# A nanobody against esterase YqiA: one design, revised swap by swap

The target is the esterase YqiA from Pseudomonadota, and the binder is a nanobody; residues are numbered sequentially along each chain as shown.

Target sequence: MIVYLHGFCSSPRSEKATLLGRRMAERALADRFWCEQLPPGPRQAIEFVEGVLAKCRTRPALVGSSLGGYYATHLAEKHDLRAVLINPAAFAYRSLAPAVGRHRNLHTGEPFEFTERHLAELARLEVPRLSHPERFWLLVETGDEVLDYREAVEKYSGARQTVIEGGDHSFRHFADYLDAIIDFSLAP

Starting nanobody, the first baseline: QVQLVESGGGLVRPGGSLRLSCAASGSAIRDFSMGWYRQAPGKQRELVARIYRSGSTHYADSVKGRFTISRDNAKNAVYLQMNSLKPEDTAVYYCNAAVPLADAIQYWGQGTQVTVSS

Predicted structure:
């Protein structure tokens, strides 16, 4: 099972989630892919995903983009899982501070509010030090206009790291890594 | 909506210096990630320097040690100090503002020409 965690204001309709889900279907693994709309509140999002992880008969792996990477780090550390992190928000409680206010989902247009309480919830999810860095794979593009990639490179020291010169926050090279991400996530 | 206007480009000899300015209007830049990009003829646009909201900076390898990005939030402006200029620095330079939200909205200036030749 691969559990995909999308980013802030995003949804299961994101290009990356769609590409990964399609590739898994092409490999006859469609029943081993999970991606659903996360609640906008961080505590609710974690509880929602934990409910899914508890139903997995085999050990799941996490794939997280941006804010979803922050969530994947917390869940992987807590539940002893593998995680793939795509341009992750290593310090989401700092990087989302200017985002307090009203927003709309990028794909559905549904309104939601991101609050100071939500920032406090993000801070409580921090993992100061990874217990098993070898279970993580960091993928970043140095051209990320939103997040300083070096924060993630430092945070995930000891993890497998793919650092691509150029690109942007969307992680333009994602399609090139689909099979490698699936193989890493599903390895015995 | 943010409007960005670059200035300070021109013709300079190799080894010379220029200071590019980017004046922003419409919104305060204190909450934005700000950058300079360049595009030489026949090449793709490339990142030159970025200054994040935190004040941390990132430079392309080709300009490290020679170029310095800075911001002045009170003046709503971003600068690129370019020292030890080389002919390969010849390009149109663009100011960029990135919104720190998941929709990845970016704003671009019109560009300013920098030409380094003897």

Every structure and every verdict on binding below comes from computation, not from laboratory measurement.

## 1. L101→I

The first variant makes a single swap in CDR3, L101→I. It is predicted to reduce affinity. In the baseline, L101 rests against the target's A99 and H103. I101 loses both and only grazes F8 and S95. Elsewhere, the binder's R53 comes away from the target's P98, and its D103 from L106. Leucine and isoleucine are equally greasy and equal in size, so the difference probably lies in shape: the side chain branches at a different point and seems to fill this spot less well. The baseline keeps L101.

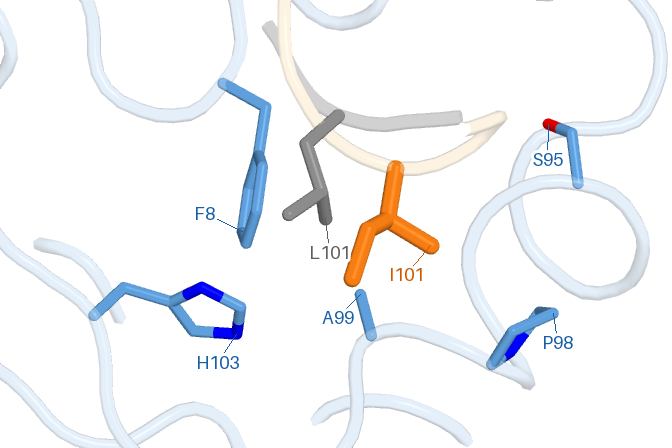
L101→I in close-up, with the old side chain in gray, the new one in orange and the target's F8, S95, P98, A99 and H103 in blue. These views use one predicted model apiece and draw its polar contacts as dashes; the text goes by what most predictions agree on, which may be fewer bonds.

## 2. H58→K, V99→I and D103→G

This variant combines three swaps: H58→K in CDR2, with V99→I and D103→G in CDR3. The predicted effect is positive. H58 had only a loose brush with the target's T142, Y149 and R150, whereas the side chain of K58 hydrogen-bonds with the backbone of T142. I99 still touches the target lightly, at P98 and V146. G103 gives up D103's contact with L106 and merely skims F8 and H169. Nearby, the binder's P100 settles against V146 and its A104 against H169. Lysine's long, polar side chain plausibly suits the exposed backbone at T142, but the three swaps came together, so none can be credited alone. All three enter the baseline.

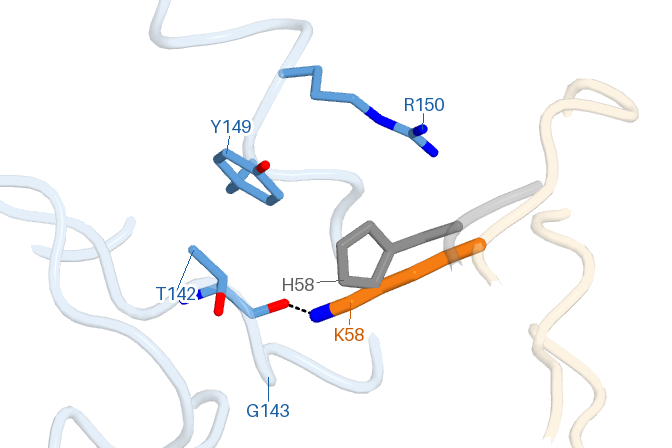
H58→K in close-up, with the target's T142, G143, Y149 and R150.

## 3. Q106→H

Here one residue near the end of CDR3 changes: Q106→H. A large predicted gain follows. Both side chains do the same listed work, hydrogen-bonding with the target's E145 and resting against it. Around them, the binder's D31 gains contact with A97 and P100 with L96, while A98 loses its contact with E145. Such modest changes do not fully explain so large an effect. One possible reason is charge: histidine can carry a positive charge, which would suit the acidic E145, and glutamine cannot. H106 joins the baseline.

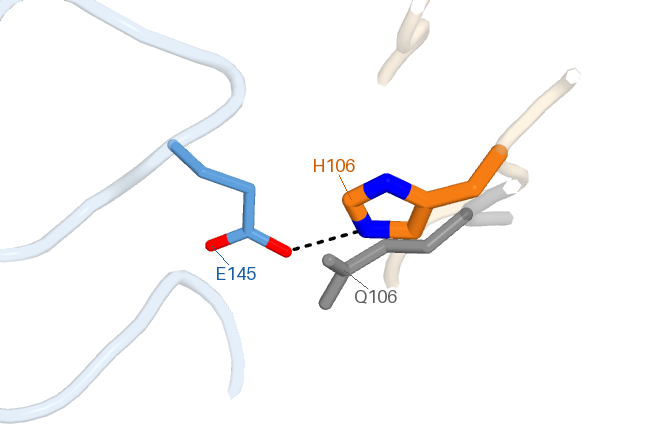
Q106→H in close-up, with the target's E145.

## 4. R53→K

The next variant swaps one basic residue in CDR2 for another, R53→K. It is expected to reduce affinity by a wide margin. In the baseline, R53 lies against the target's R94 despite their like charges, and forms a salt bridge with E151. K53 keeps the positive charge but not the salt bridge; its side chain hydrogen-bonds with the backbone of R94 instead. The binder's D31, F32 and P100 also lose their contacts with A97, P98 and L96. Since the charge is unchanged, arginine's larger, flatter end group is probably what matters. The baseline keeps R53.

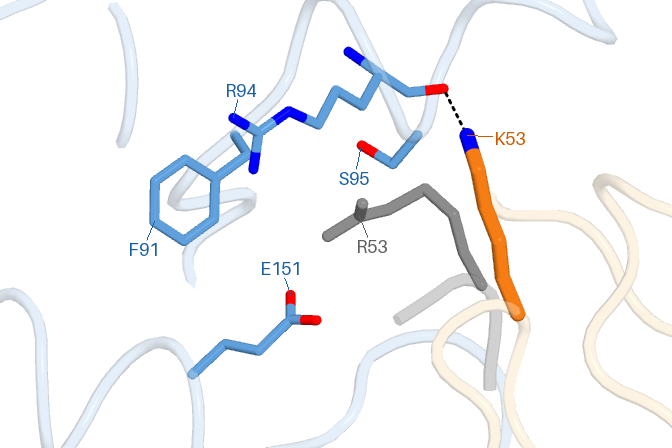
R53→K in close-up, with the target's F91, R94, S95 and E151.

## 5. R53→L and A102→Y

Two swaps are paired here, R53→L in CDR2 and A102→Y in CDR3, and a large loss is predicted. L53 does no more than graze the target's R94 and P98. A102 had shared a backbone-to-backbone hydrogen bond with F8 and rested against L106. Y102 gives up that bond, though it covers C9 and L106 and its side chain hydrogen-bonds with the backbone of R104. CDR1 suffers too: D31, F32 and S33 lose contact with A97, P98 and V146. Uncharged leucine cannot pair with E151, which may contribute, but the variant does not separate the two swaps. Neither is kept.

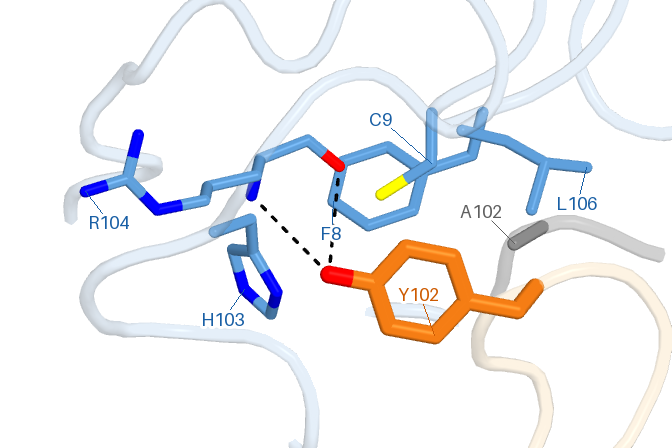
A102→Y in close-up, with the target's F8, C9, H103, R104 and L106.

## 6. Y52→M

This variant tests the aromatic residue in CDR2 with a single swap, Y52→M. The predicted effect is negative. Y52's side chain hydrogen-bonds with the backbone of the target's D144 while resting against V146, L147 and D148. M52 retains all three of those packing contacts but loses the hydrogen bond. The neighboring T57 also loses its backbone hydrogen bond to R150, and new contacts from S54 to D148 and from P100 to L147 do not make up the difference. The likely lesson is that grease alone is not enough here: methionine has no hydroxyl group to serve the polar side of the site. Y52 stays in the baseline.

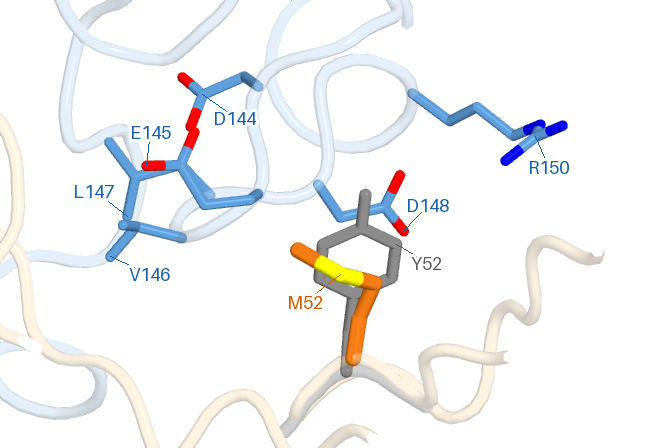
Y52→M in close-up, with the target's D144, E145, V146, L147, D148 and R150.

## 7. R53→K, S54→N and P100→T

Three swaps come together: R53→K and S54→N in CDR2, and P100→T in CDR3. The variant carries a large predicted loss. K53 again trades the salt bridge with the target's E151 for a hydrogen bond with the backbone of R94. N54 does better than S54 on paper, hydrogen-bonding with E151 where serine only skimmed it. P100 had rested against S95, L96 and V146; T100 holds V146 alone. The binder's A102 also loses its backbone bond with F8. R53→K alone already brought a large predicted loss, so it could account for much of this one, but the shares of the other two swaps remain unknown. The baseline is unchanged.

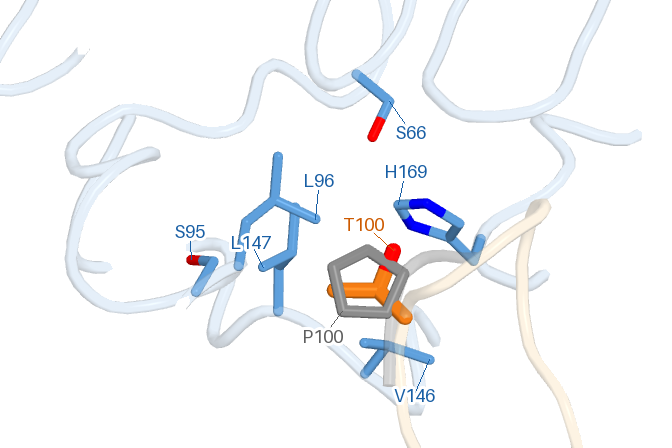
P100→T in close-up, with the target's S66, S95, L96, V146, L147 and H169.

## 8. R50→L, A102→T and A104→T

This variant swaps R50→L in CDR2 and both A102→T and A104→T in CDR3. It is expected to reduce affinity strongly. The side chain of R50 hydrogen-bonds with the backbone of the target's E145 and lies against that residue; L50 keeps only the packing. T102 still rests against L106 but loses the backbone bond with F8. T104 gives up even the light touch that A104 had on E145, V146 and H169. Leucine brings neither a positive charge nor a hydrogen bond to acidic E145, a plausible part of the problem, though the three swaps cannot be told apart. None is carried forward.

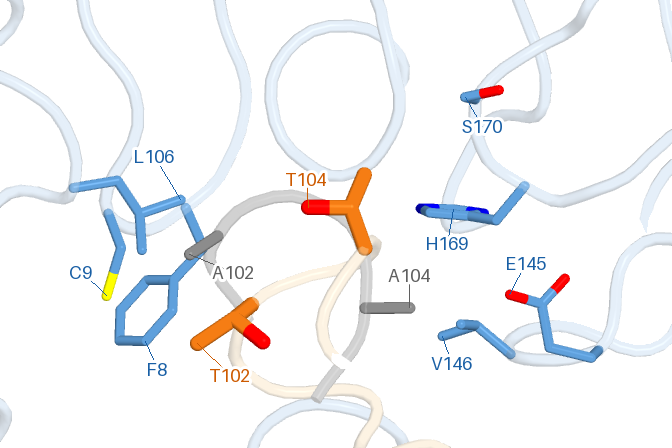
A102→T and A104→T in close-up, with the target's F8, C9, L106, E145, V146, H169 and S170.

## 9. I99→L and P100→K

Two neighbors in CDR3 change, I99→L and P100→K, with a large predicted loss. I99 rests against the target's P98, while L99 finds no lasting partner. P100's contacts with S95, L96 and V146 shrink to a faint touch on V146 from K100. The binder's R53 and A98 pick up P98 and E145, but D31, F32 and S33 all lose contacts. A charged lysine is probably a poor match for a patch containing L96 and V146, although I99→L may share the blame. The baseline keeps I99 and P100.

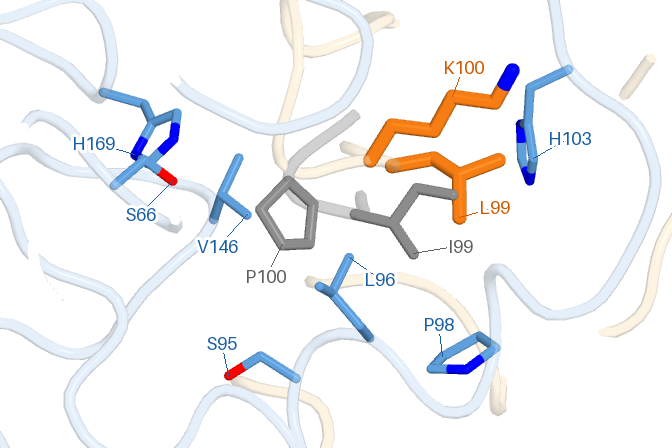
P100→K and I99→L in close-up, with the target's S66, S95, L96, P98, H103, V146 and H169.

## 10. G103→L

A lone swap, G103→L, puts a bulky side chain where CDR3 has none. It gives a predicted loss. Yet the contacts appear to improve: G103 only skims the target's F8 and H169, while L103 rests against L106, and the binder's P100 and A104 gain L147 and E145. The contacts therefore do not explain the result. G103 remains in the baseline.

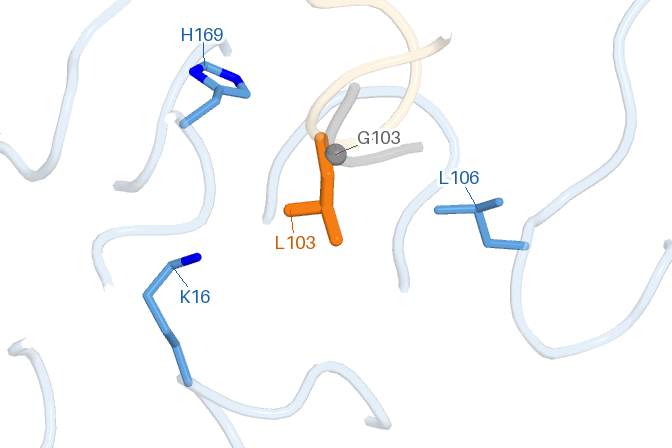
G103→L in close-up, with the target's K16, L106 and H169.

## 11. S54→R and P100→L

This variant pairs S54→R in CDR2 with P100→L in CDR3, and it is expected to enhance affinity. S54 had merely brushed D148 and E151; R54 lies against the target's R94, an awkward meeting of like charges. L100 gives up S95 but covers L96, V146, L147 and H169. The binder's R53 now hydrogen-bonds through its side chain with the backbone of R94 and rests against P98, and A98 regains E145. In exchange, D31, F32 and S33 lose contacts with A97, P98 and V146. Leucine's greasy bulk plausibly suits this largely hydrophobic patch, but the pair was not split. Both swaps enter the baseline.

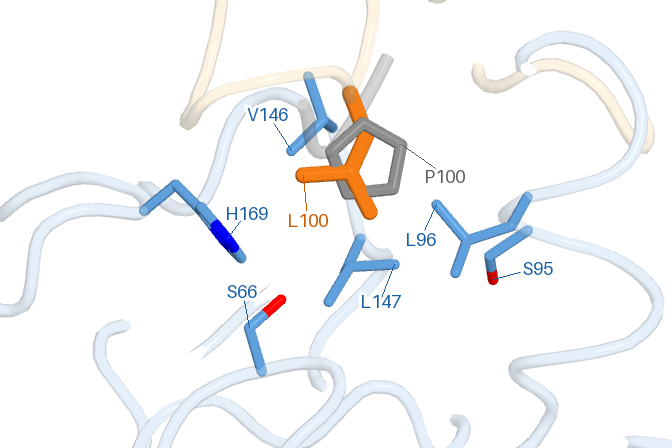
P100→L in close-up, with the target's S66, S95, L96, V146, L147 and H169.

## 12. S56→G and A98→G

Two side chains are trimmed to glycine, S56→G in CDR2 and A98→G in CDR3. A large loss is predicted. S56 hydrogen-bonds with the side chain of the target's D148, and G56 only grazes D148 and R150. A98 rests against E145, and G98 touches nothing steadily. The binder's R53 also loses its bond to the backbone of R94, and R54 its contact with that residue. Glycine has no side chain to replace either contact, but this variant cannot say which loss matters more. The baseline retains S56 and A98.

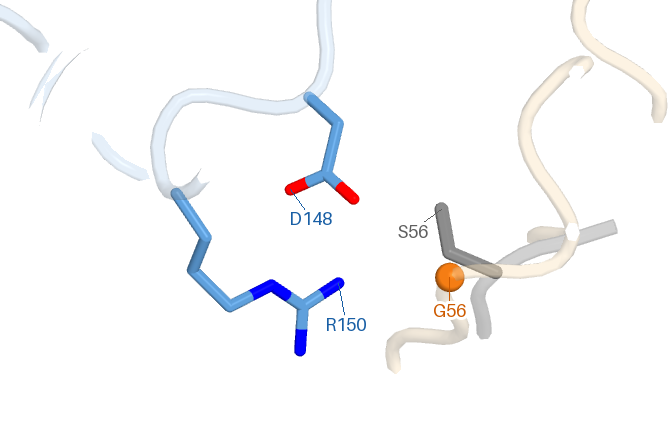
S56→G in close-up, with the target's D148 and R150.

## 13. Y52→K and K58→T

Both swaps fall in CDR2: Y52→K and K58→T. The predicted effect is strongly negative. K52 hydrogen-bonds with the backbone of the target's D144 and L147, but keeps only E145 of the four residues that Y52 covers, losing V146, L147 and D148. T58 loses K58's bond with the backbone of T142 and finds no substitute. R50 and T57 lose their hydrogen bonds to E145 and R150 as well. Lysine lacks tyrosine's broad ring, and threonine is shorter than lysine; either could contribute. Neither swap is adopted.

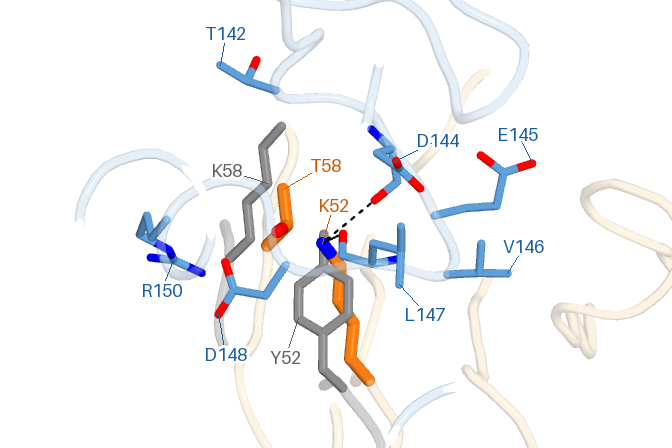
Y52→K and K58→T in close-up, with the target's T142, D144, E145, V146, L147, D148 and R150.

## 14. S56→G

Now S56→G stands alone, and predicted affinity is essentially unchanged. The hydrogen bond with the target's D148 disappears, as before, and the binder's L100 loses L147. K58, however, gains a salt bridge with E165, which may offset the loss. This also clarifies trial 12: S56→G by itself does not reproduce that large predicted loss, so suspicion shifts to A98→G or to the combination. With no gain to carry forward, the baseline keeps S56.

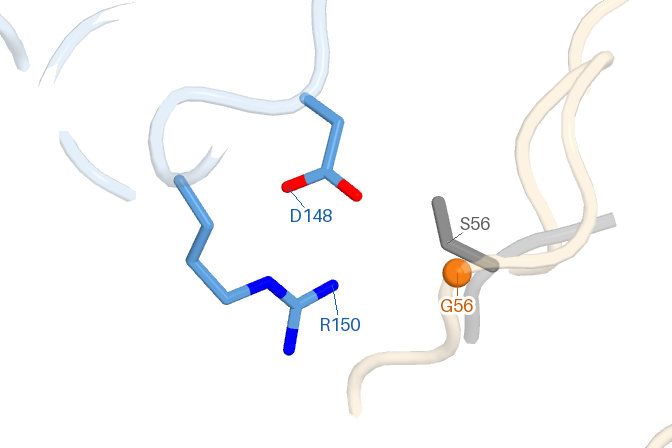
S56→G alone in close-up, with the target's D148 and R150.

## 15. R50→A and A104→N

This variant joins R50→A in CDR2 to A104→N in CDR3, and is expected to reduce affinity greatly. A50 is too short to replace R50's hydrogen bond and packing at the target's E145, and makes no lasting contact. A104 rests against E145 and V146; N104 just skims E145, H169 and S170. The binder's Y52 loses E145 and V146 too, while S33 shifts its hydrogen bond from the backbone of E145 to that of V146. Losing a positive charge beside E145 is a likely factor, but the swaps were not separated. The baseline stands.

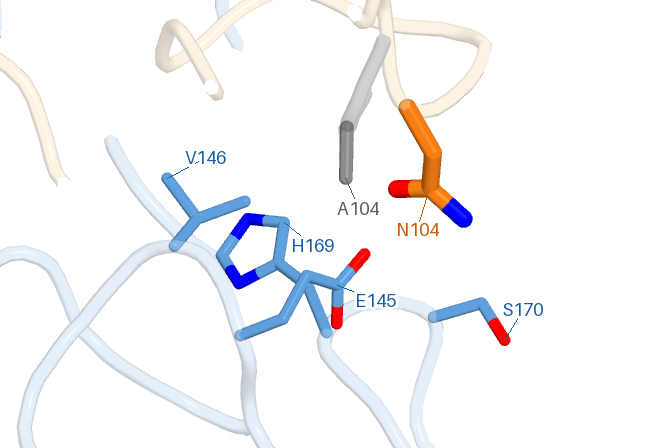
A104→N in close-up, with the target's E145, V146, H169 and S170.

## The final design

The best design overall is the baseline set in trial 11. It differs from the start by S54→R, H58→K, V99→I, P100→L, D103→G and Q106→H, and carries a large predicted gain over it.

Final nanobody: QVQLVESGGGLVRPGGSLRLSCAASGSAIRDFSMGWYRQAPGKQRELVARIYRRGSTKYADSVKGRFTISRDNAKNAVYLQMNSLKPEDTAVYYCNAAILLAGAIHYWGQGTQVTVSS

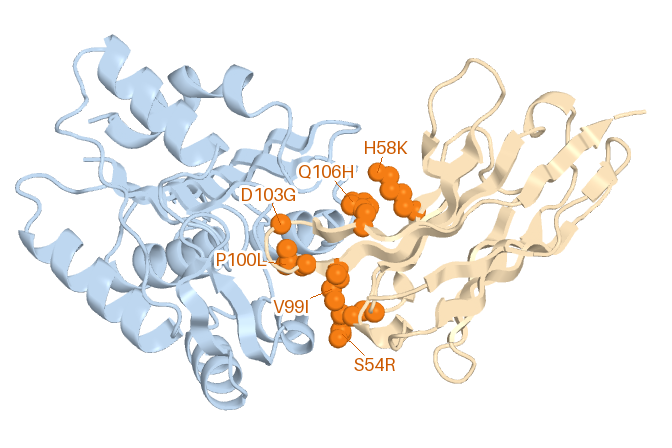
The whole final complex, with the target in pale blue, the binder in pale orange and the side chains that differ from the start as orange spheres.

## What this target wants from a binder

The predictions favor a binder that surrounds the target's acidic E145 with suitable partners. H106 has the clearest support, from a single swap. R50 looks valuable too, since both variants that replaced it were predicted to lose heavily, though always alongside other swaps.

Next to E145, position 52 favors tyrosine, which combines a hydrogen bond to the backbone of D144 with cover for V146 and L147. Position 53 favors arginine; even lysine brought a large predicted loss on its own. K58, reaching the backbone of T142, appears helpful, but was never tested alone.

In CDR3, position 100 seems to want a greasy side chain against L96 and V146, and threonine or lysine there appeared only in losing groups. L101 is favored over isoleucine. Positions 98, 102 and 104 are best left as alanine on present evidence, and 103 as glycine rather than leucine, though only the 103 comparison was made alone. Position 56 looks tolerant.

The things to avoid, then, are removing positive charge near E145, placing polar or charged groups against the L96 and V146 patch, and assuming that an extra contact means a better predicted binder.